A phenylalanine near the end of the target chain was the most distinctive residue of this site. It sat on a short strand, just past a glycine-rich loop, where a binder could reach both its ring and the neighboring backbone. The target was a CBS domain-containing protein from Streptosporangiaceae, and the starting design was a 79-residue minibinder. Every structure and outcome here was predicted by a model, so experiments might show different effects on binding.

Target sequence: MSVETTTAAEVMTRALVTVEPEESPLMAWELMWRAGVHHLPVVDACCRLVGVLGREDVAAHWSGGPAEQSQAVVRTLVEGRRCPRVAPDAPLSEVAALMADADCGAVPVLGPDDVLWGLVTTTDVLMALAGRRARPAGDQADDPADVKGGLFHLEPVPSVTCP

Starting binder: SDVEIIGMKTEIEEDENGRMIVIVNAEYKEEDDSTVRSFALRVRLPLPKSKKEARKMTKKNKKLLIVALIVYIKHYVLQ

That phenylalanine was the target's Phe152. The binder's third strand paired with the target backbone at His153 and Glu155, while its helix ran from Phe152 across to the target's Met27, Glu30, Leu31 and Arg34. Each mutant was compared with the baseline, meaning the best design so far.

## Positions 39, 46 and 76

The first mutant combined Phe39→Leu, Pro46→Gln and Tyr76→Phe, and predicted binding stayed about the same. In the binder's loop, Gln46 kept proline's contacts with the target's Cys47 and Leu151 and also reached Val115. On the strand, Leu39 settled against the target's Ser159, where phenylalanine had only grazed Val160. On the helix, Phe76 still touched the target's Met27 but lost Glu23 and Pro156. Gains and losses may have canceled, and the starting design remained the baseline.

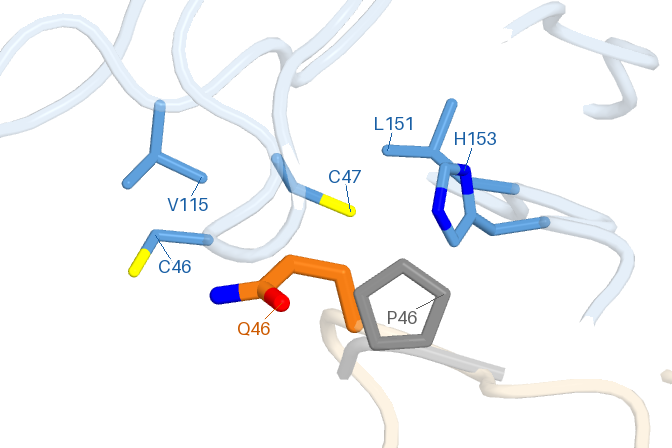
Pro46→Gln near the target's Cys47, Val115 and Leu151, with the old side chain gray, the new one orange and target residues blue. These views use one predicted model apiece and draw its polar contacts as dashes; a bond that most other predictions lack is treated as absent in the text.

## Position 57

Met57→Tyr, in the binder's helix, had a neutral predicted effect. Methionine had rested on the target's Val147, Gly150 and Phe152. Tyrosine traded Val147 for Gly149 and added a hydrogen bond to the backbone of Gly150. Glycines leave their backbone exposed, which can suit a flat ring with a hydroxyl, but the fit brought no clear advantage in this design, and the swap was set aside.

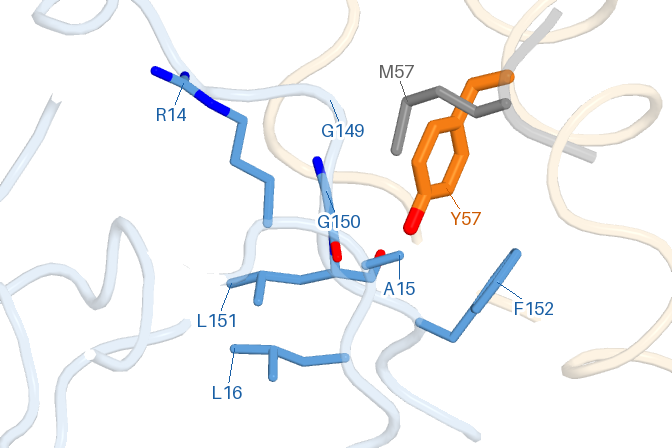
Met57→Tyr beside the target's Gly149, Gly150 and Phe152.

## Position 76

Tyr76→Phe on its own left predicted binding essentially unchanged. Removing the hydroxyl ended the hydrogen bond to the target's Glu23, while the ring stayed against Met27 and Pro156. Elsewhere, the binder's Lys60 formed a salt bridge with the target's Asp146. The hydrogen bond seemed dispensable, perhaps because water could satisfy the glutamate just as well.

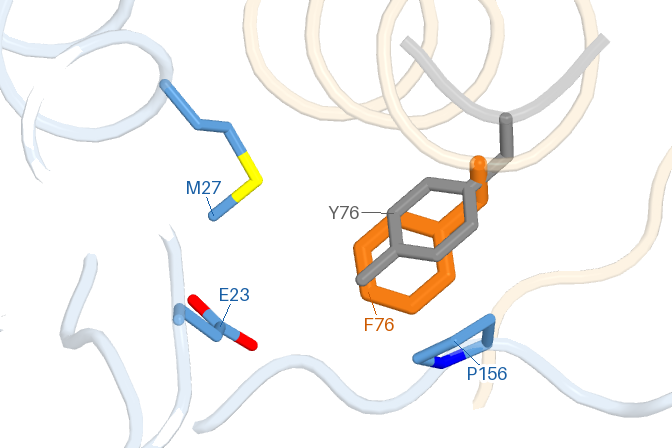
Tyr76→Phe with the target's Glu23, Met27 and Pro156.

## Positions 2, 19 and 60

Together, Asp2→Asn, Arg19→Lys and Lys60→Arg made little predicted difference. Neutral Asn2 gave up the salt bridge to the target's Arg34, and Lys19 lost arginine's faint touch on the target's Ala45 and Cys46. Arg60, where lysine had held no lasting contact, reached the target's Gln140 and paired with Asp146. One salt bridge had replaced another, and the baseline stood.

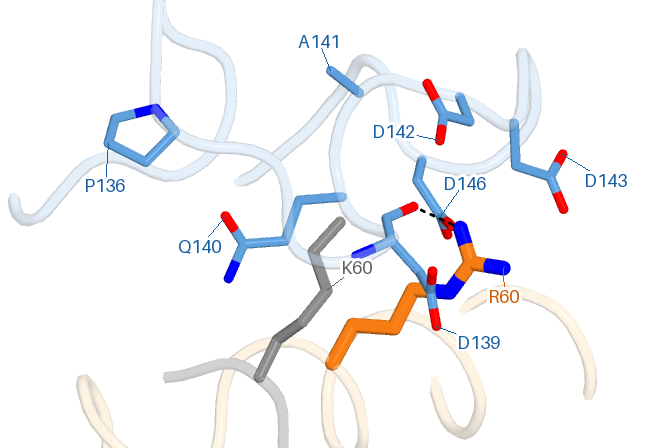
Lys60→Arg near the target's Gln140 and Asp146.

## Positions 38, 45 and 75

Ser38→Asp, Leu45→Phe and His75→Ala were jointly predicted to diminish binding. The binder's His75 had leaned on the target's Leu26 and Met27 and hydrogen-bonded to Glu30, whereas alanine kept only Met27. Salt bridges from the binder's Asp2 and Lys74 to the target's Arg34 and Glu30 also disappeared. Asp38 made no stable contact, and Phe45 merely brushed the target's Leu151. A looser hold on the target helix was a plausible cause, though no single swap could be blamed.

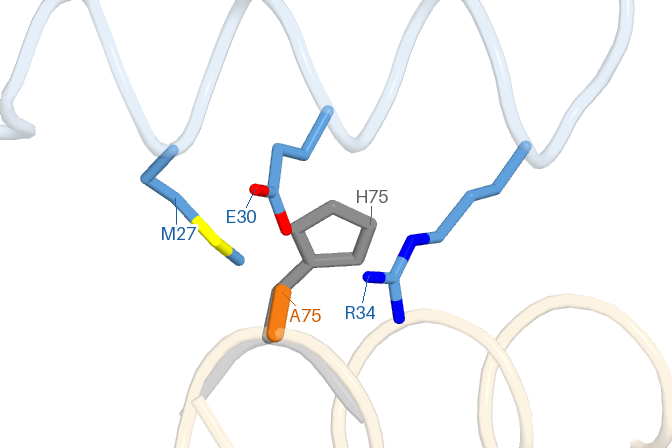
His75→Ala near the target's Met27, Glu30 and Arg34, with the old binder laid onto the new pose.

## Positions 70 and 76

For Ile70→Tyr with Tyr76→Phe, the predicted effect was negative. Isoleucine had hardly reached the target's Arg34, while Tyr70 lay against it and formed a hydrogen bond. However, the binder's Asp2 lost its salt bridge to that arginine, and Phe76 again lacked the bond to the target's Glu23. Since Tyr76→Phe alone had been neutral, suspicion fell on Tyr70 or on the pairing. Added contact with Arg34 had not been enough to make a better design.

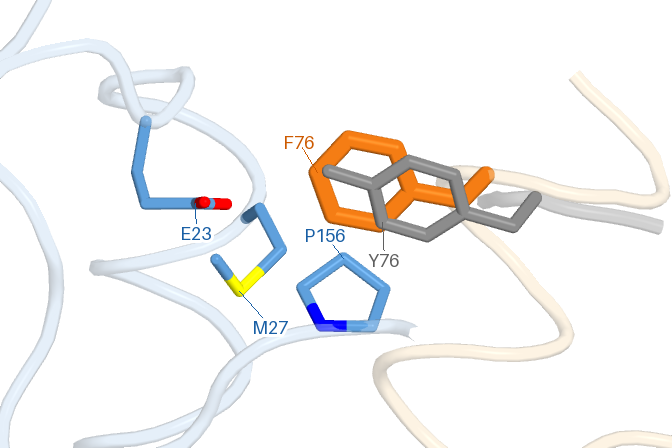
Tyr76→Phe alongside the target's Glu23, Met27 and Pro156.

## Position 43

Val43→Ala, in the binder's third strand, was predicted to boost binding. Valine had pressed on the target's Leu154, and alanine touched Phe152 instead. Along the binder's helix, Met57 gained contact with the target's Gly149, Leu64 with Leu16, and Tyr76 packed against Glu23. Alanine is usually a poorer strand former than valine, so the benefit more likely came from space, with a smaller side chain letting the two proteins settle together. This mutant became the baseline.

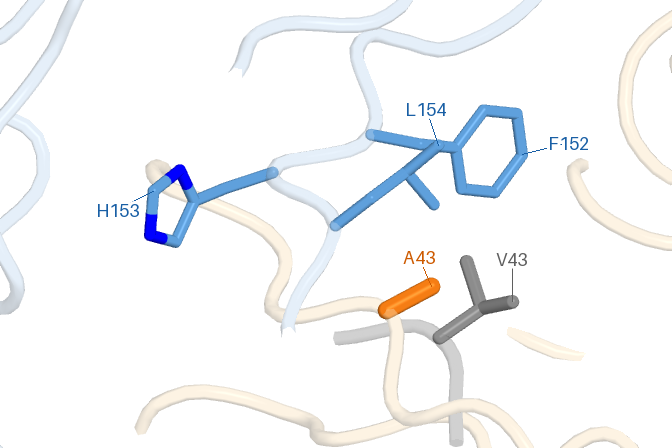
Val43→Ala facing the target's Phe152, His153 and Leu154.

## Position 44

With Arg44→Lys, the prediction hardly moved. Both residues made a backbone hydrogen bond with the target's His153 and a salt bridge with Glu155, although lysine lost the contact with the target's Cys47. Strand pairing relies on the main chain, and either positive side chain could apparently serve the glutamate. Arginine stayed in the baseline.

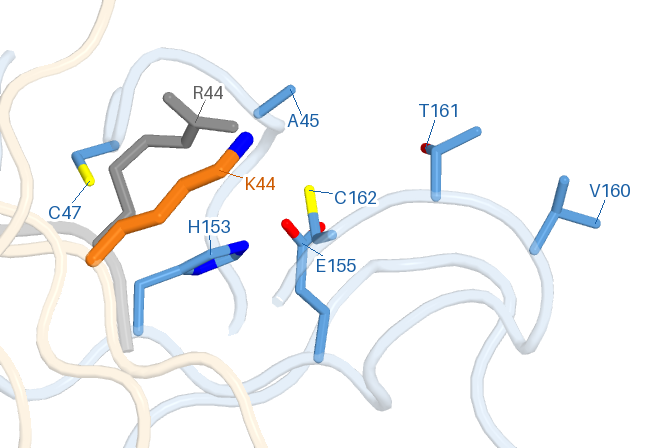
Arg44→Lys near the target's Cys47, His153 and Glu155.

## Positions 57 and 67

Met57→Tyr and Val67→Ile together had a positive predicted effect. In this baseline, methionine had touched only the target's Gly149 and Gly150. Tyrosine spread over Val147, Gly150, Leu151 and Phe152, hydrogen-bonding to the backbone of Gly150 and Leu151. The binder's Ile67 kept valine's partners, the target's Arg34 and Ala35, with a little more bulk. Tyrosine had been neutral earlier, so the gain could have come from Ile67, from the new setting with Ala43, or from both. The two swaps were carried forward.

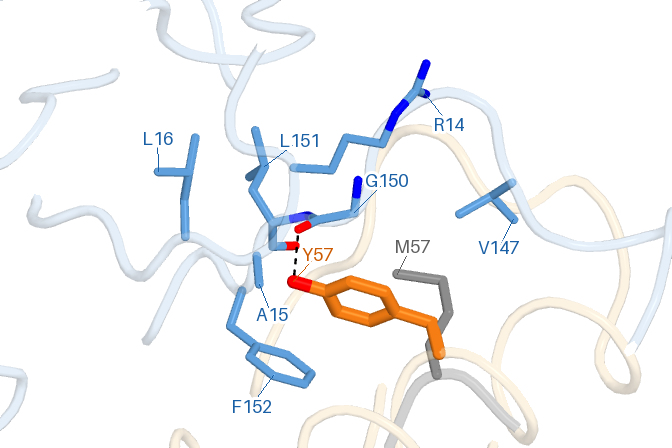
Met57→Tyr against the target's Val147, Gly150, Leu151 and Phe152.

## Position 68

Ala68→Val, in the binder's helix, was predicted to diminish binding. Valine kept alanine's contact with the target's Leu154 and added Val17. Yet the binder's Asn61 came away from the target's Phe152, its Leu47 left Gly149, and its Lys-free strand residue Arg44 lost a hydrogen bond to the target's Ala45. The branched side chain may have wedged the surfaces apart, and valine also suits a helix less well. Alanine was retained.

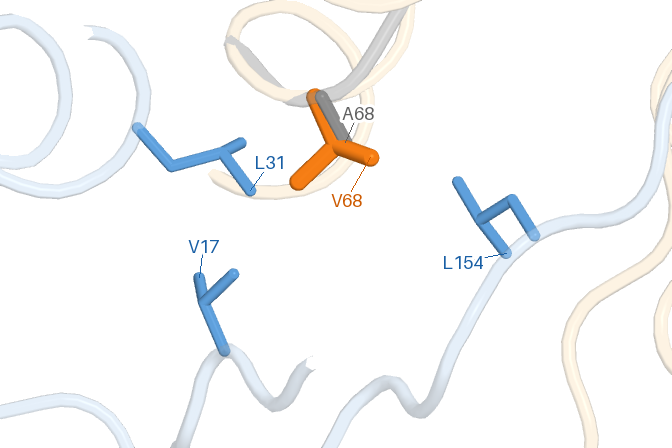
Ala68→Val among the target's Val17, Leu31 and Leu154.

## Position 44

Tried on the newer baseline, Arg44→Lys had no appreciable predicted effect. Lysine reproduced arginine's hydrogen bonds to the backbone of the target's Ala45 and His153, along with the salt bridge to Glu155. With the same contacts available to both, there was little to choose between them, and the baseline held.

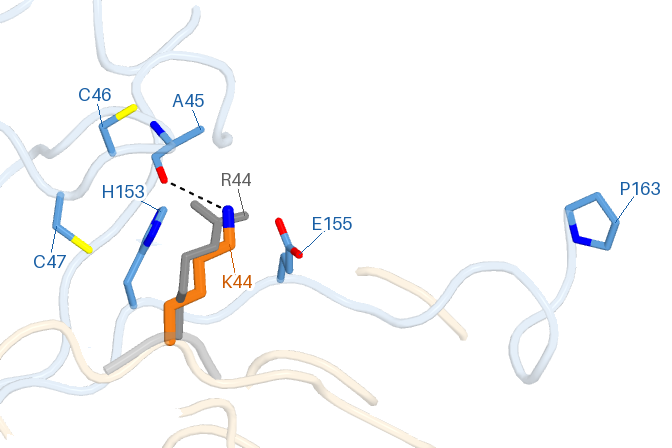
Arg44→Lys with the target's Ala45, His153 and Glu155.

## Position 76

Tyr76→Arg left predicted binding about level. Tyrosine had hydrogen-bonded to the target's Glu23 and covered Met27 and Pro156. Arginine gave up that packing for a salt bridge with Glu23. This end of the binder's helix seemed to accept either an aromatic ring or a complementary charge, and tyrosine stayed.

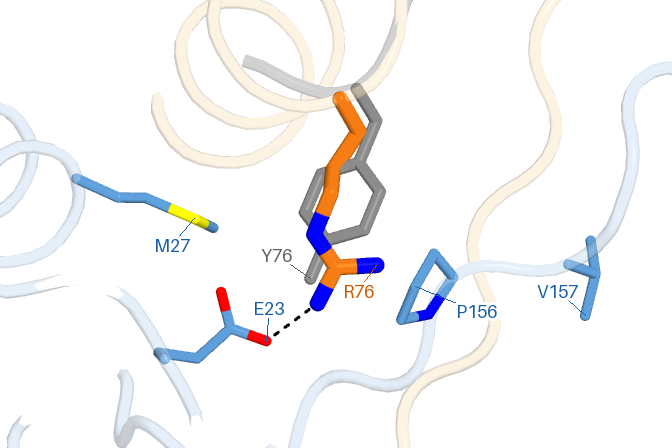
Tyr76→Arg near the target's Glu23, Met27 and Pro156.

## Positions 39, 40 and 71

Phe39→Trp, Ala40→Trp and Val71→Tyr were predicted to diminish binding severely. The mutant could not be placed reliably on the target, so its contacts could not be read. In the baseline, the binder's Val71 had nestled among the target's Met27, Glu30, Leu31 and Arg34, while Phe39 and, faintly, Ala40 touched Val157. Tyrosine may have been too large for that niche, but either tryptophan could also have disturbed the fold or the fit.

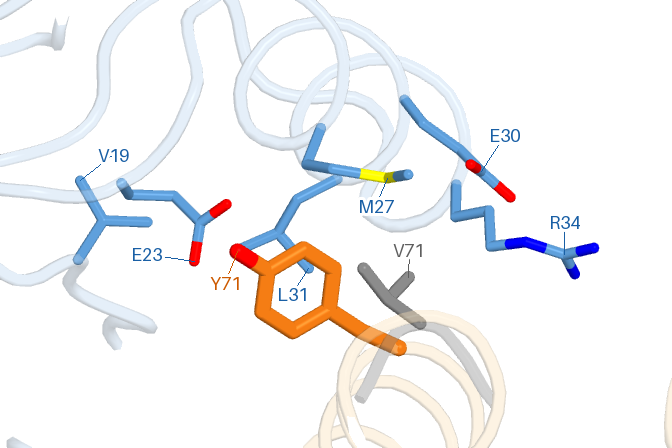
Val71→Tyr with the target's Met27, Glu30, Leu31 and Arg34.

## Positions 44 and 60

The predicted effect of Arg44→Lys with Lys60→Asn was neutral. Lys44 kept the hydrogen bonds to the backbone of the target's Ala45 and His153, but this time lacked the salt bridge to Glu155. Asn60 touched the target's Pro144, where lysine had found no regular partner. The salt bridge therefore looked less than essential, and neither swap was adopted.

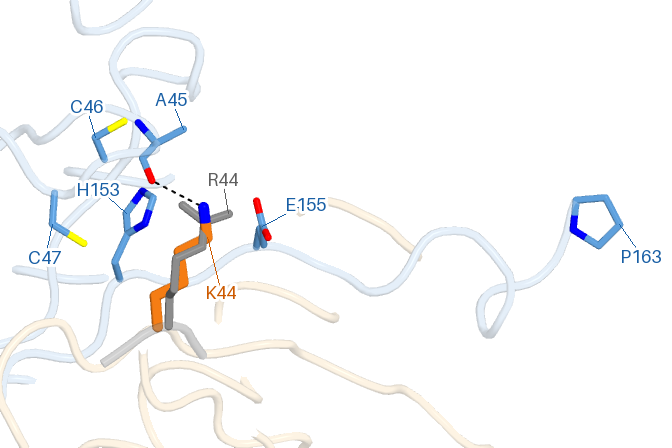
Arg44→Lys beside the target's Ala45, His153 and Glu155.

## Positions 40, 44 and 72

A mutant carrying Ala40→Pro, Arg44→Lys and Tyr72→Ser was predicted to boost binding. Pro40, like alanine, only skimmed the target's Val157. Lys44 kept its hydrogen bonds and lay along the target's Cys47, His153 and Glu155 without the salt bridge. Ser72 largely gave up tyrosine's contacts with the target's Met27, Leu154 and Pro156, and the binder's His75 lost its bond to Glu30. Meanwhile, the binder's Val22 gained contact with the target's Phe152, and its Ala43 with Leu154.

Removing a bulky ring may have allowed closer seating, or proline may have stiffened the binder. Lysine alone had been neutral, and neither of the other swaps was isolated. All three entered the baseline.

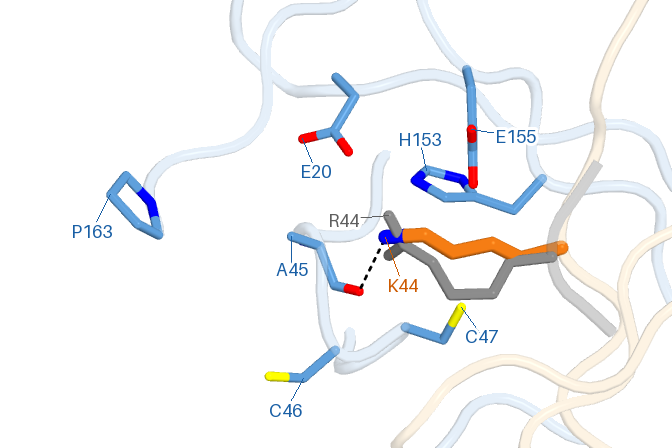
Arg44→Lys near the target's Ala45, Cys47, His153 and Glu155.

## Positions 49, 60 and 64

Lys49→Val, Lys60→Asn and Leu64→Ile produced no clear change in predicted binding. Position 49 stayed clear of the target, and Asn60 picked up the target's Gln140. The binder's Leu64 had spanned the target's Ala15, Leu16, Val17 and Phe152, whereas isoleucine kept only Phe152. The contacts did not explain why this loss cost so little. The baseline was kept.

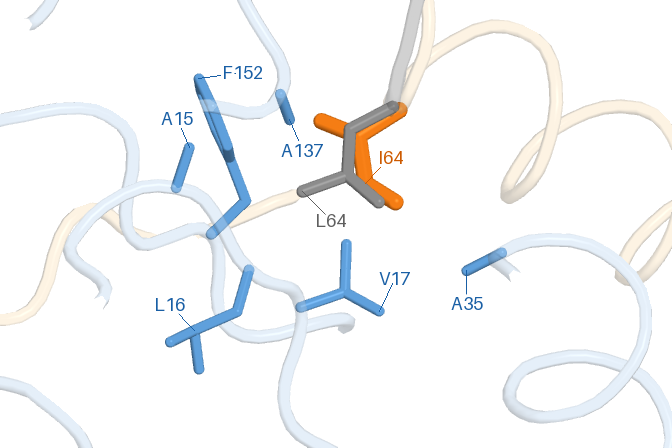
Leu64→Ile with the target's Ala15, Leu16, Val17 and Phe152.

## Position 45

For Leu45→His, the predicted effect was strongly negative. This binder loop leucine had rested on the target's Phe152, while histidine only grazed Gly149 and Gly150. The binder's Val22 also lost Phe152, and its Leu47 lost the target's Trp117 and Gly149. Leucine probably supported a hydrophobic cluster that a flat, polar ring could not maintain. The earlier mutant containing Phe45 had also fared worse, though with other swaps present.

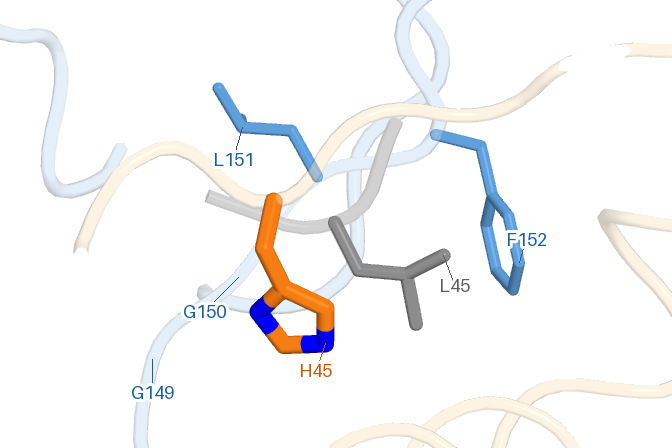
Leu45→His near the target's Gly149, Gly150 and Phe152.

## Position 47

Leu47→Gln was predicted to diminish binding. The binder's leucine had bridged the target's Trp117, Gly149 and Gly150. Glutamine held on to Trp117 alone, and the binder's Val22 came away from the target's Phe152. A polar amide that gained no hydrogen bond was probably a poor substitute on this surface, so leucine stayed.

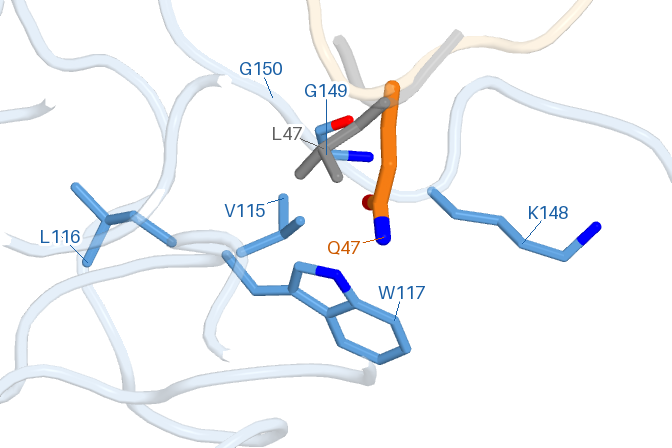
Leu47→Gln beside the target's Trp117, Gly149 and Gly150.

## What the target asked of a binder

The best design carried Ala40→Pro, Val43→Ala, Arg44→Lys, Met57→Tyr, Val67→Ile and Tyr72→Ser. It had a confidently modelled interface and was predicted to bind far better than the start.

Final binder: SDVEIIGMKTEIEEDENGRMIVIVNAEYKEEDDSTVRSFPLRAKLPLPKSKKEARKYTKKNKKLLIIALIVSIKHYVLQ

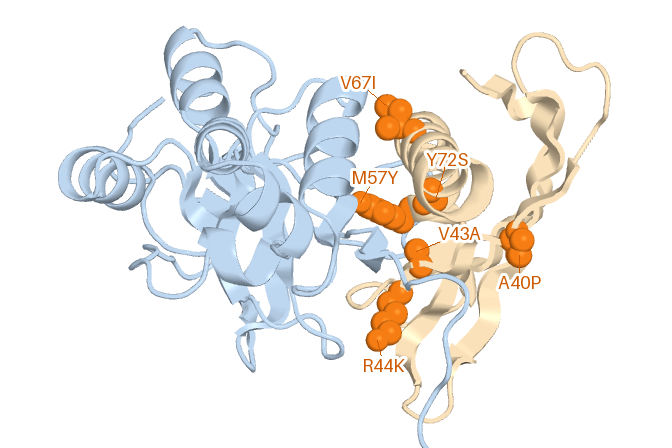
The whole final complex, with the target pale blue, the binder pale orange and side chains that differ from the start as orange spheres.

The predictions favored a close, largely hydrophobic fit around the target's Phe152, supplied by the binder's Val22, Ala43, Leu45, Tyr57, Leu64 and Leu65. Leucine was preferred at binder position 45, and also at 47, against the target's Trp117 and glycine loop. Tyr57 hydrogen-bonded to that loop's backbone, although its benefit appeared only in combination.

Binder positions 42 and 44 paired through their backbone with the target's Glu155 and His153, with arginine or lysine serving equally at 44. Beside the target's Leu154, the predictions favored alanine over valine at both 43 and 68. Against the target helix, the best design used aliphatic side chains at 67, 70 and 71, while positions 60 and 76 tolerated varied chemistry.

The predictions argued against polar replacements at 45 and 47, extra bulk at 43 and 68 and, less certainly, large aromatics at 39, 40, 70 and 71. New salt bridges at the edges brought no clear predicted gain, while a snug fit around the target's Phe152 and Leu154 appeared to matter most.